The starting design is a 94-residue minibinder of helices and strands, and the prediction finds no convincing way to seat it on its target, an HMA domain-containing protein from Streptomyces.

Target sequence, possibly one domain of the protein: MRLFNRKKDTDVGEQVVLIVEGMHCSSCGQLIDDELEDIPGVRFAATDVKTGRTTVRLEEGAHVDTAALVAAVQQAGDYTARPAPRGPTVTCGGSRQRRG

Starting binder: SPPEYMILVIIKNHPPFAVDNIKSKKEAEELAEELKEKVMEILDISEDDVKTRVKEVDPDDPKTVRRYERLKAAFPFFDGNIDEALEFVKKLKQ

Computed backbone of the complex, before any changes:
């Protein structure tokens, strides 16, 4: 079988991480993911209620305003959201856990 | 396939619930208003404590179907009939 290179399918869309506060139950995450996935250009959203973080994966080549993502979280309920820092290289090795 | 509708009911200090399998948007909006009023009356709470959201479930749009199934796994759904939903609400009154 030919091994096709995957250059055309390796470009996964951008990932945006939101810091969300006000969640008290697992249903909160489902409501948040629902509102985010209604936004054109959002491929999926996954909210971790335990850590207060929502990971948003965009469609390849899509551009979605961070403000639109924040607004969607606030539409899902009585939550606040803000973007996590944009330095993806920091998330693996050098970051300190900071809870505010 | 024609879309159907569900009504999400979000109540301050209580778990959410939903009524699904509604065939028209107009009917869903009318039932949502009725649900809100009845929930307020049963729980003796104000309008600010109850929120309803009408959502479309379109069989030809997989995102809406996945959303529906995900929400249905997370909290109680009552099939097309607000009477069962209101019996659930009466049990919350303690």
């Amino acid at each position: 079988m030919r091994l096709f290179n995957r250059k055309k399918d390796t470009d996964v869309g951008e990932q945006v991480v939101l810091i969300v506060e006000g969640m008290h139950c697992s249903s909160c995450g489902q409501l948040i993911d629902d509102e985010l996935e209604d936004i054109p250009g959002v491929r999926f959203a996954a909210t971790d209620v335990k850590t207060g973080r929502t990971t948003v994966r965009l469609e390849e080549g899509a551009h979605v305003d961070t403000a639109a993502l924040v607004a969607a979280v606030q539409q899902a309920g009585d939550y606040t959201a803000r973007p996590a820092p944009r330095g993806p290289t920091v998330t693996c090795g050098g970051s300190r856990q900071r809870r505010g | 396939s024609p879309p159907e509708y569900m009504i999400l009911v979000i109540i301050k200090n209580h778990p959410p619930f939903a009524v699904d399998n509604i065939k028209s948007k107009k009917e869903a909006e009318e039932l949502a208003e009725e649900l809100k009023e009845k929930v307020m009356e049963i729980l003796d709470i104000s309008e600010d404590d109850v929120k309803t959201r009408v959502k479309e479930v379109d069989p030809d749009d997989p995102k809406t179907v996945r959303r529906y199934e995900r929400l249905k796994a997370a909290f109680p759904f009552f099939d097309g009939n607000i009477d069962e939903a209101l019996e659930f609400v009466k049990k919350l009154k303690q």

Every structure and effect described here is computed by a model, and none is measured.

## Step 1: positions 48 and 75

Grafting aspartate 48 to glutamate and phenylalanine 75 to methionine onto the starting design improves its predicted grip. The binder now settles into place, with Met75, in a loop, against the target's helical Leu31. Glu48, also in a loop, makes no lasting contact. A flexible, nonpolar methionine may fit that leucine better than a rigid ring, though neither edit is tested alone. Both carry forward.

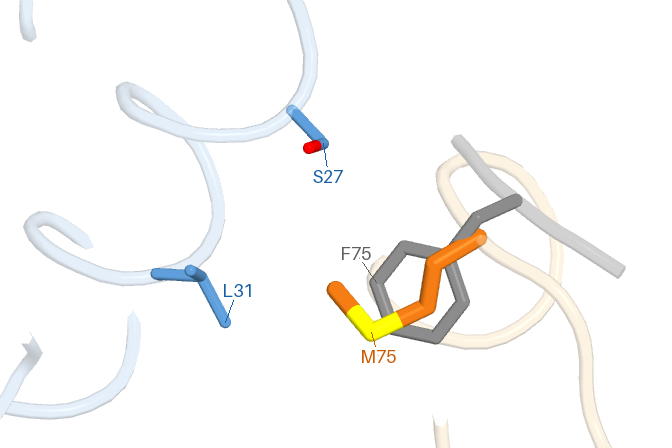
Phenylalanine 75 to methionine, with the old side chain gray, the new one orange, and target Ser27 and Leu31 blue. The close-ups each come from a single predicted structure, whose polar contacts are dashed; the description keeps to bonds found in a majority of the models.

## Step 2: positions 31 and 53

The predicted effect of leucine 31 to lysine with arginine 53 to histidine is much weaker binding. The binder's own Leu31, in helix 1, has no regular partner on the target, but Arg53 on strand 3 forms a salt bridge with target Glu35. Histidine, shorter and mostly neutral, probably cannot replace it. The variant has no reliable placement and is dropped.

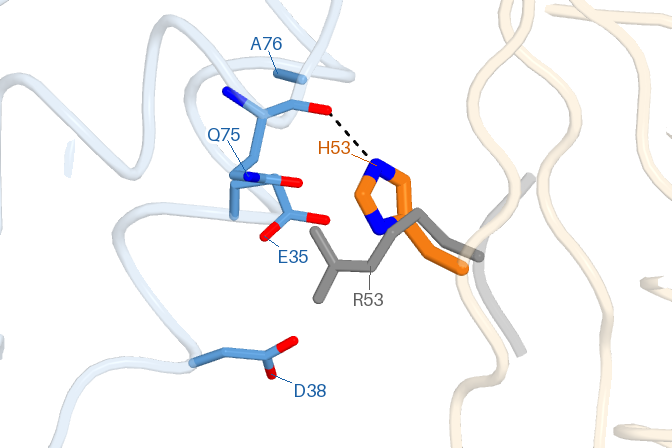
Arginine 53 to histidine, with target Glu35, Asp38, Gln75 and Ala76.

## Step 3: positions 63 and 67

For lysine 63 to valine with arginine 67 to methionine, the computed change in binding is a large decrease. On helix 2, Lys63 hydrogen-bonds to the backbone of target Glu37, while Arg67 pairs with target Asp34 and Asp38. The nonpolar replacements can do neither job, which may be why the binder no longer docks convincingly.

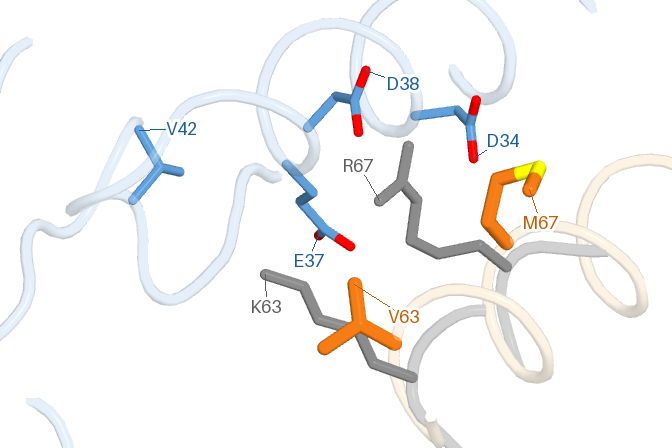
Lysine 63 to valine and arginine 67 to methionine, laid onto the earlier pose beside target Asp34, Glu37, Asp38 and Val42.

## Step 4: positions 2 and 51

Consider proline 2 to methionine with lysine 51 to arginine. Relative to the best design so far, predicted affinity is raised. Position 2 has no persistent contact either way. On strand 3, Lys51 hydrogen-bonds to the backbone of target Gln74, whereas Arg51 bonds to that of target Gln75 and lies against the residue. Arginine's broad, flat end plausibly supplies the gain. Both edits are kept.

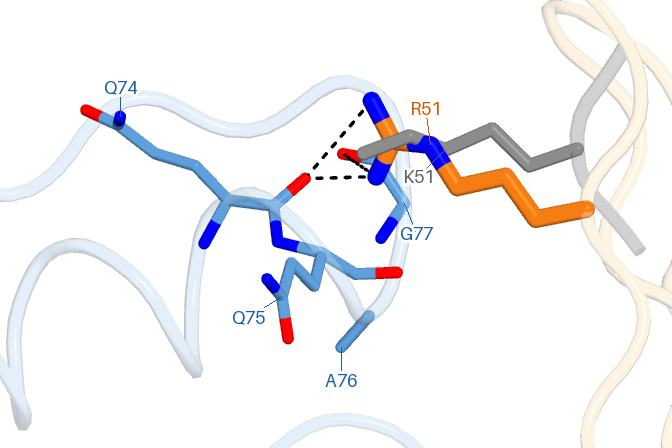
Lysine 51 to arginine, with target Gln74 through Gly77.

## Step 5: positions 51 and 75

With arginine 51 to leucine and methionine 75 to phenylalanine introduced, modelled affinity falls sharply. Leucine cannot make Arg51's side-chain hydrogen bond to target Gln75, and the original ring replaces the methionine resting on target Leu31. Either could explain why the binder again lacks a clear pose.

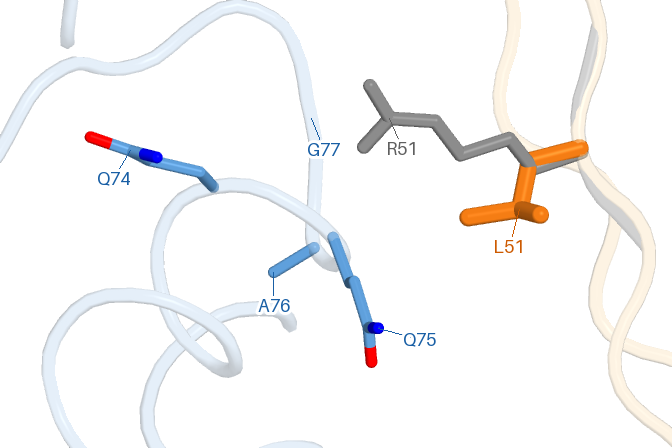
Arginine 51 to leucine, laid onto the earlier pose beside target Gln74 through Gly77.

## Step 6: positions 8 and 75

Putting leucine 8 to glutamate and methionine 75 to glutamine into the best design so far greatly loosens its predicted grip. Leu8, on strand 1, and Met75 both touch target Leu31, and without them the placement becomes uncertain. Charged or polar groups presumably pay to shed water beside a leucine that offers no hydrogen bond in return.

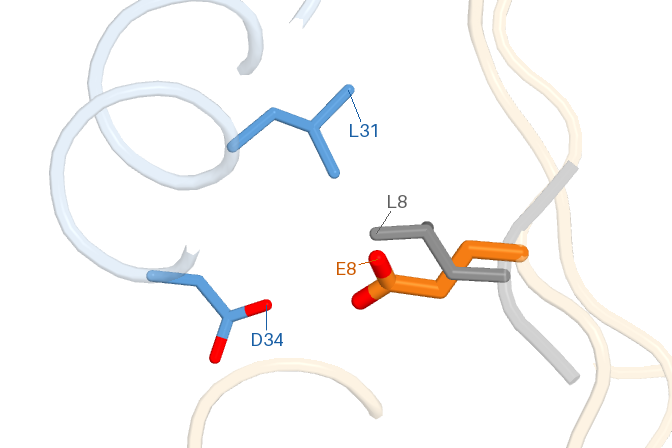
Leucine 8 to glutamate, with target Leu31 and Asp34.

## Step 7: positions 10 and 51

Isoleucine 10 to arginine with arginine 51 to glutamate is expected to make binding much weaker. Position 10, on strand 1, trades packing against target Ala76 for a salt bridge to target Glu35, while Glu51 loses the arginine's hold on target Gln75. A carboxylate cannot donate a hydrogen bond to a backbone carbonyl, and the new bridge apparently does not cover the losses.

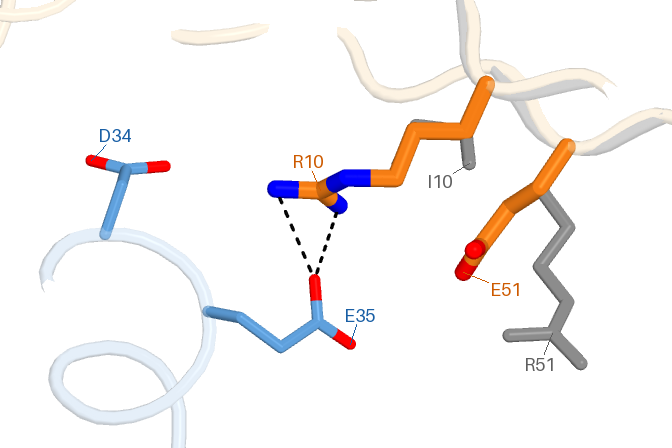
Isoleucine 10 to arginine and arginine 51 to glutamate near target Asp34 and Glu35, with the old binder laid onto the new pose.

## Step 8: positions 66 and 67

Arginine 66 to asparagine with arginine 67 to alanine gives a large decrease in computed binding. Asn66 gives up a salt bridge to target Glu37. Ala67 only grazes target Asp34, where arginine pairs with both Asp34 and Asp38. The binder's Lys12 also leaves target Asp78. This acidic stretch seems to need long, positive side chains opposite it.

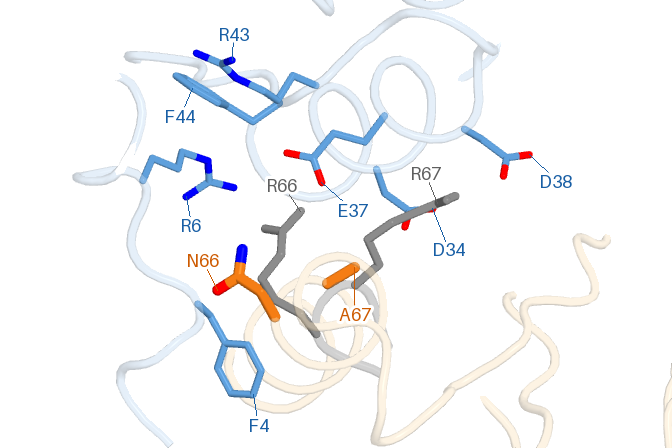
Arginine 66 to asparagine and arginine 67 to alanine, with target residues including Asp34, Glu37 and Asp38.

## Step 9: positions 51 and 67

Take arginine 51 to threonine with arginine 67 to histidine. Predicted affinity is far lower than for the best design so far. The arginines hold the target's Gln75 backbone and its Asp34 and Asp38 respectively, and no dependable pose survives their replacement. Polarity alone is probably no substitute for their reach and charge.

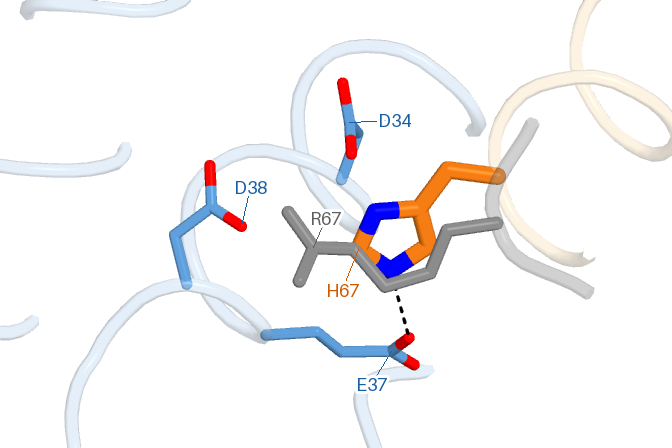
Arginine 67 to histidine, with target Asp34, Glu37 and Asp38.

## Step 10: positions 12 and 51

With lysine 12 to leucine and arginine 51 to lysine in place, modelled affinity drops steeply. Loop position 12 loses its contact with target Asp78, and position 51 its bond to target Gln75. Neither finds a new partner. Lys51 keeps the charge, so, as in step 4, arginine's shape may matter, although Leu12 could share the blame.

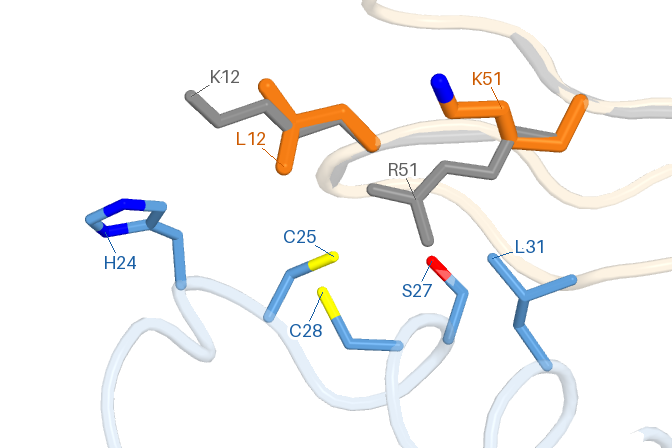
Lysine 12 to leucine and arginine 51 to lysine, with the old binder laid onto the new pose and target His24, Cys25, Ser27, Cys28 and Leu31 drawn.

## Step 11: positions 10 and 16

Grafting on isoleucine 10 to tryptophan and proline 16 to asparagine loosens the predicted grip. Where Ile10 touches target Ala76, tryptophan spreads across target His24, Leu31 and Ala76 through Tyr79, hydrogen-bonding to the last. Asn16 keeps its loop's contact with target Leu31 and bonds to target Ser27. Binder Lys12, Arg53 and Lys55 gain polar contacts, but Arg51 loses its backbone bond. That loss, or giving up proline's rigidity, may outweigh the additions; the contacts alone do not settle it.

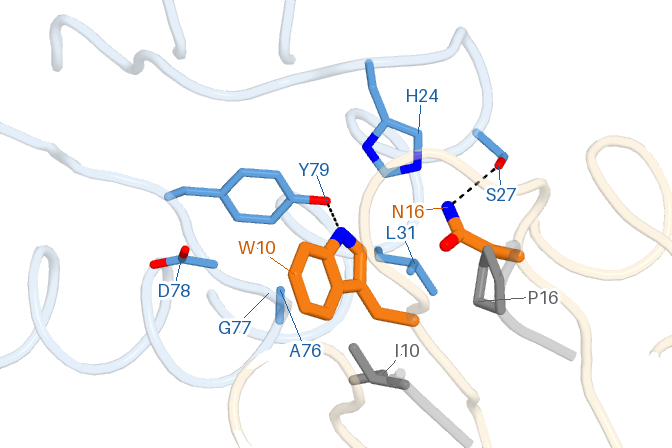
Isoleucine 10 to tryptophan and proline 16 to asparagine, with target His24, Ser27, Leu31 and Ala76 through Tyr79.

## Step 12: positions 64 and 86

The predicted effect of threonine 64 to serine with leucine 86 to isoleucine is stronger binding. These positions, in helices 2 and 3, make no sustained target contact before or after. Elsewhere, binder Arg51 moves from target Gln75 to Gly77, and binder Arg53 takes up Gln75. Leu8 and Lys12 stop packing against target Leu31 and Asp78 respectively. The effect looks indirect, and the contacts do not reveal its cause. Both edits carry forward.

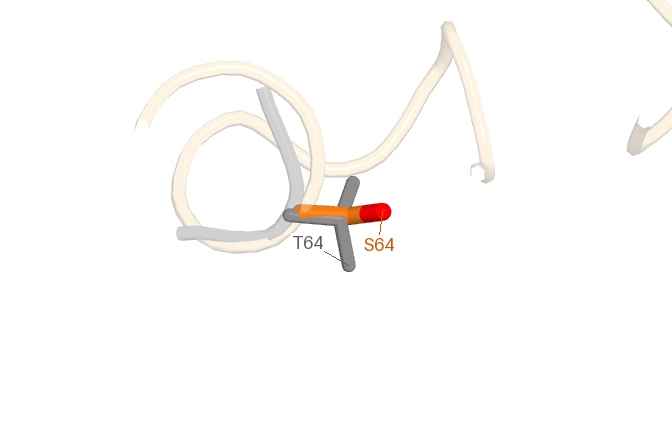
Threonine 64 to serine, with no target residue near enough to draw.

## Step 13: positions 70 and 71

For arginine 70 to asparagine with leucine 71 to arginine, computed binding shows a large decrease. On helix 2, Arg70 pairs with target Glu37, and Leu71 nestles among target Gln30, Leu31 and Asp34. The variant cannot be placed reliably, perhaps because it removes a useful charge and forces another against the target's leucine.

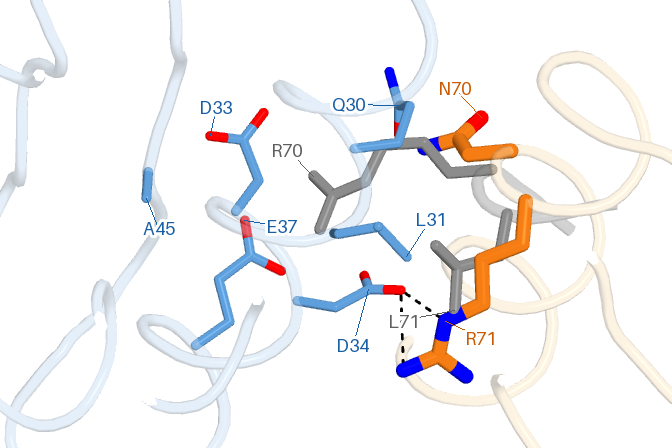
Arginine 70 to asparagine and leucine 71 to arginine, with target residues including Gln30, Leu31, Asp34 and Glu37.

## Step 14: positions 55 and 66

Consider lysine 55 to arginine with arginine 66 to alanine. Predicted affinity is greatly lowered. Lys55, on strand 3, bridges target Asp34, Glu35 and Asp38, while Arg66 by now has no regular partner. The variant loses its defined pose. Arginine may fit that acidic cluster poorly, or Arg66 may contribute attraction from a distance.

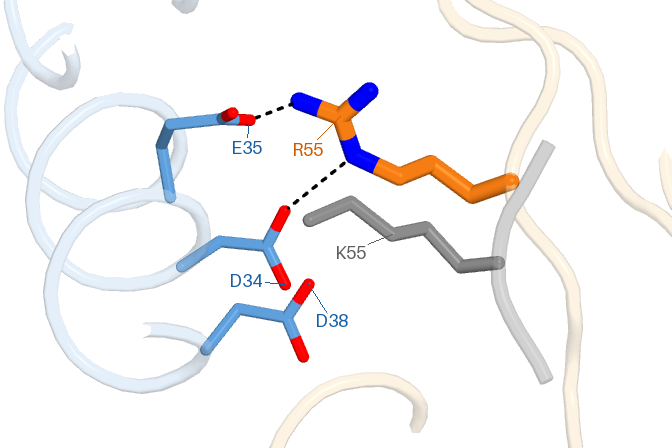
Lysine 55 to arginine, with target Asp34, Glu35 and Asp38.

## Step 15: positions 51 and 74

With arginine 51 to methionine and alanine 74 to serine introduced, modelled affinity falls a long way. Met51 still lies against target Gly77 but lacks arginine's hydrogen bond to its backbone. Ser74, on helix 2, keeps alanine's contact with target Gln30 and loses target Ser27. Packing alone may be insufficient at 51, though the serine could also be costly.

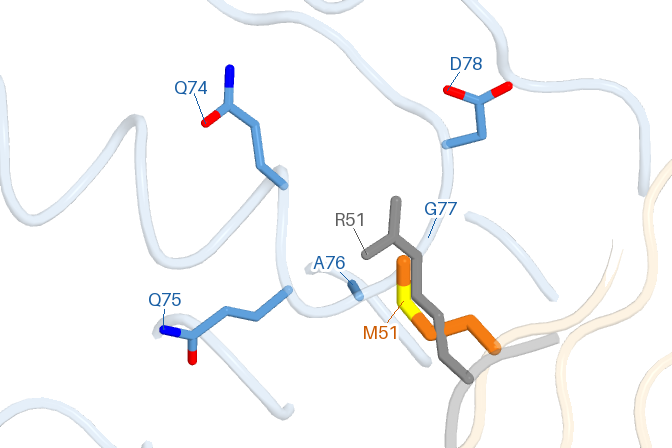
Arginine 51 to methionine, with target Gln74 through Asp78.

## Step 16: positions 10 and 63

Adding isoleucine 10 to phenylalanine and lysine 63 to tryptophan greatly loosens the predicted grip. Ile10 now rests on target Leu31, and phenylalanine also reaches target Gln30 and Asp34. Trp63 exchanges lysine's bonds to the backbone of target Glu37 and Val42 for packing against target Arg43 and Phe44. The binder shifts, perhaps to accommodate the rings. Its Arg51 and Arg53 find new salt bridges, but Pro16 leaves target Leu31 and Arg51 leaves target Gly77.

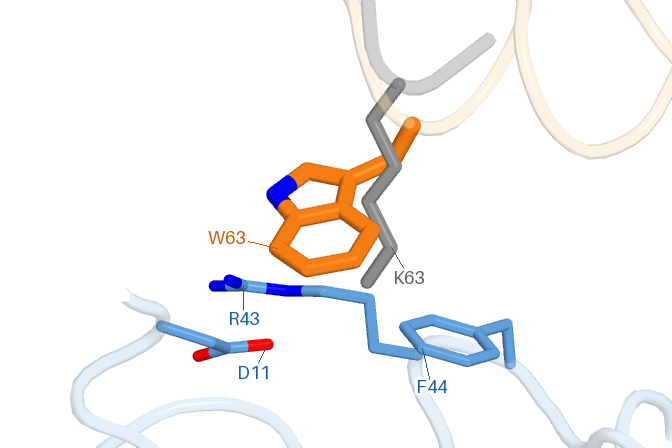
Lysine 63 to tryptophan near target Asp11, Arg43 and Phe44, with the old binder laid onto the new pose.

## Step 17: positions 12 and 71

Lysine 12 to arginine with leucine 71 to phenylalanine is expected to make binding much weaker. In the best design so far, Lys12 forms a salt bridge with target Asp78, and Leu71 fits against target Gln30, Leu31 and Asp34. Both edits preserve chemical character, yet no clear pose remains, suggesting that size or shape matters at one or both sites.

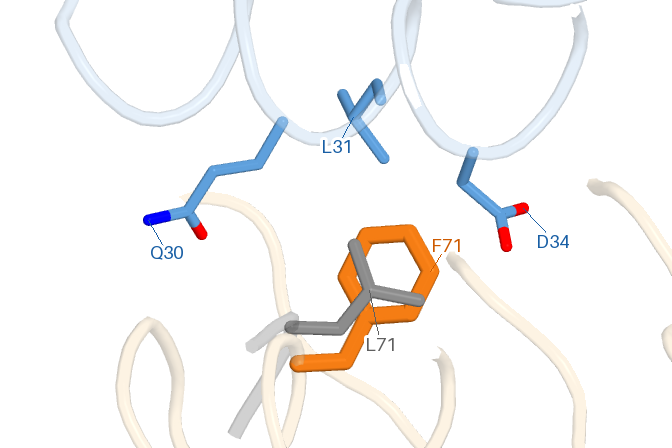
Leucine 71 to phenylalanine, with target Gln30, Leu31 and Asp34.

## Step 18: positions 12 and 66

For lysine 12 to glutamate with arginine 66 to tyrosine, computed binding is essentially unchanged. Glu12 replaces the salt bridge to target Asp78 with a nearby like charge, and position 66 remains unengaged. Binder Arg67 takes over from Lys63 in bonding to the backbone of target Glu37. The Lys12 bridge therefore looks dispensable, unless other changes offset its loss. Neither edit is kept.

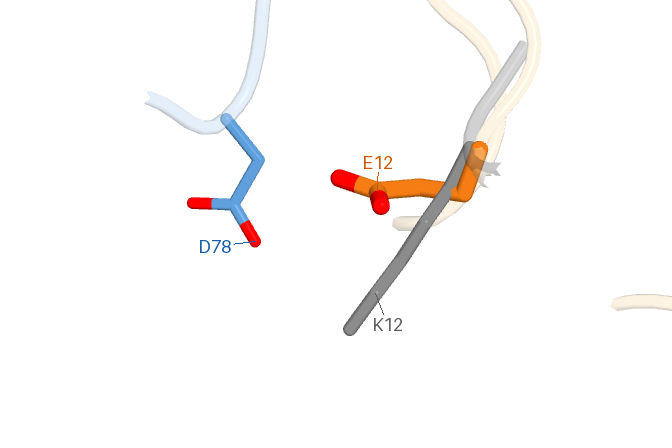
Lysine 12 to glutamate, with target Asp78.

## The final design

The best design overall comes from step 12 and is predicted to bind far better than the start. It carries proline 2 to methionine, aspartate 48 to glutamate, lysine 51 to arginine, threonine 64 to serine, phenylalanine 75 to methionine and leucine 86 to isoleucine.

Final binder: SMPEYMILVIIKNHPPFAVDNIKSKKEAEELAEELKEKVMEILDISEEDVRTRVKEVDPDDPKSVRRYERLKAAMPFFDGNIDEAIEFVKKLKQ

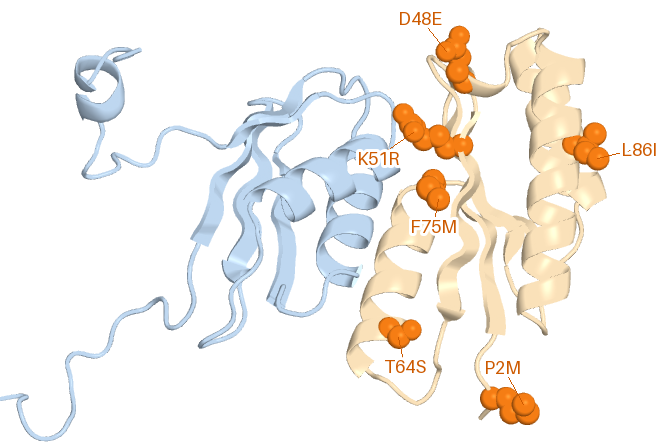
The final complex, with the target pale blue, the binder pale orange and side chains that differ from the start as orange spheres.

Because the edits come in pairs, preferences at single positions are inferences. Around target Leu31, the predictions favor nonpolar side chains of modest size: binder Ile10, Pro16, Leu71 and Met75, with Ala74 beside target Ser27 and Gln30. Opposite target Asp34, Glu35, Glu37 and Asp38, they favor long, positive ones: Arg53 and Lys55 on strand 3, and Lys63, Arg67 and Arg70 on helix 2. At binder position 51, they favor an arginine that can hydrogen-bond to the target backbone around Gln75 to Gly77.

The predictions argue against removing those positive charges, putting polar groups against target Leu31, or placing aromatic rings at binder positions 10, 63, 71 and 75. Extra contacts alone do not ensure better predicted binding; what fares best is a close nonpolar fit at the target's leucine, flanked by basic side chains that reach its acids and backbone.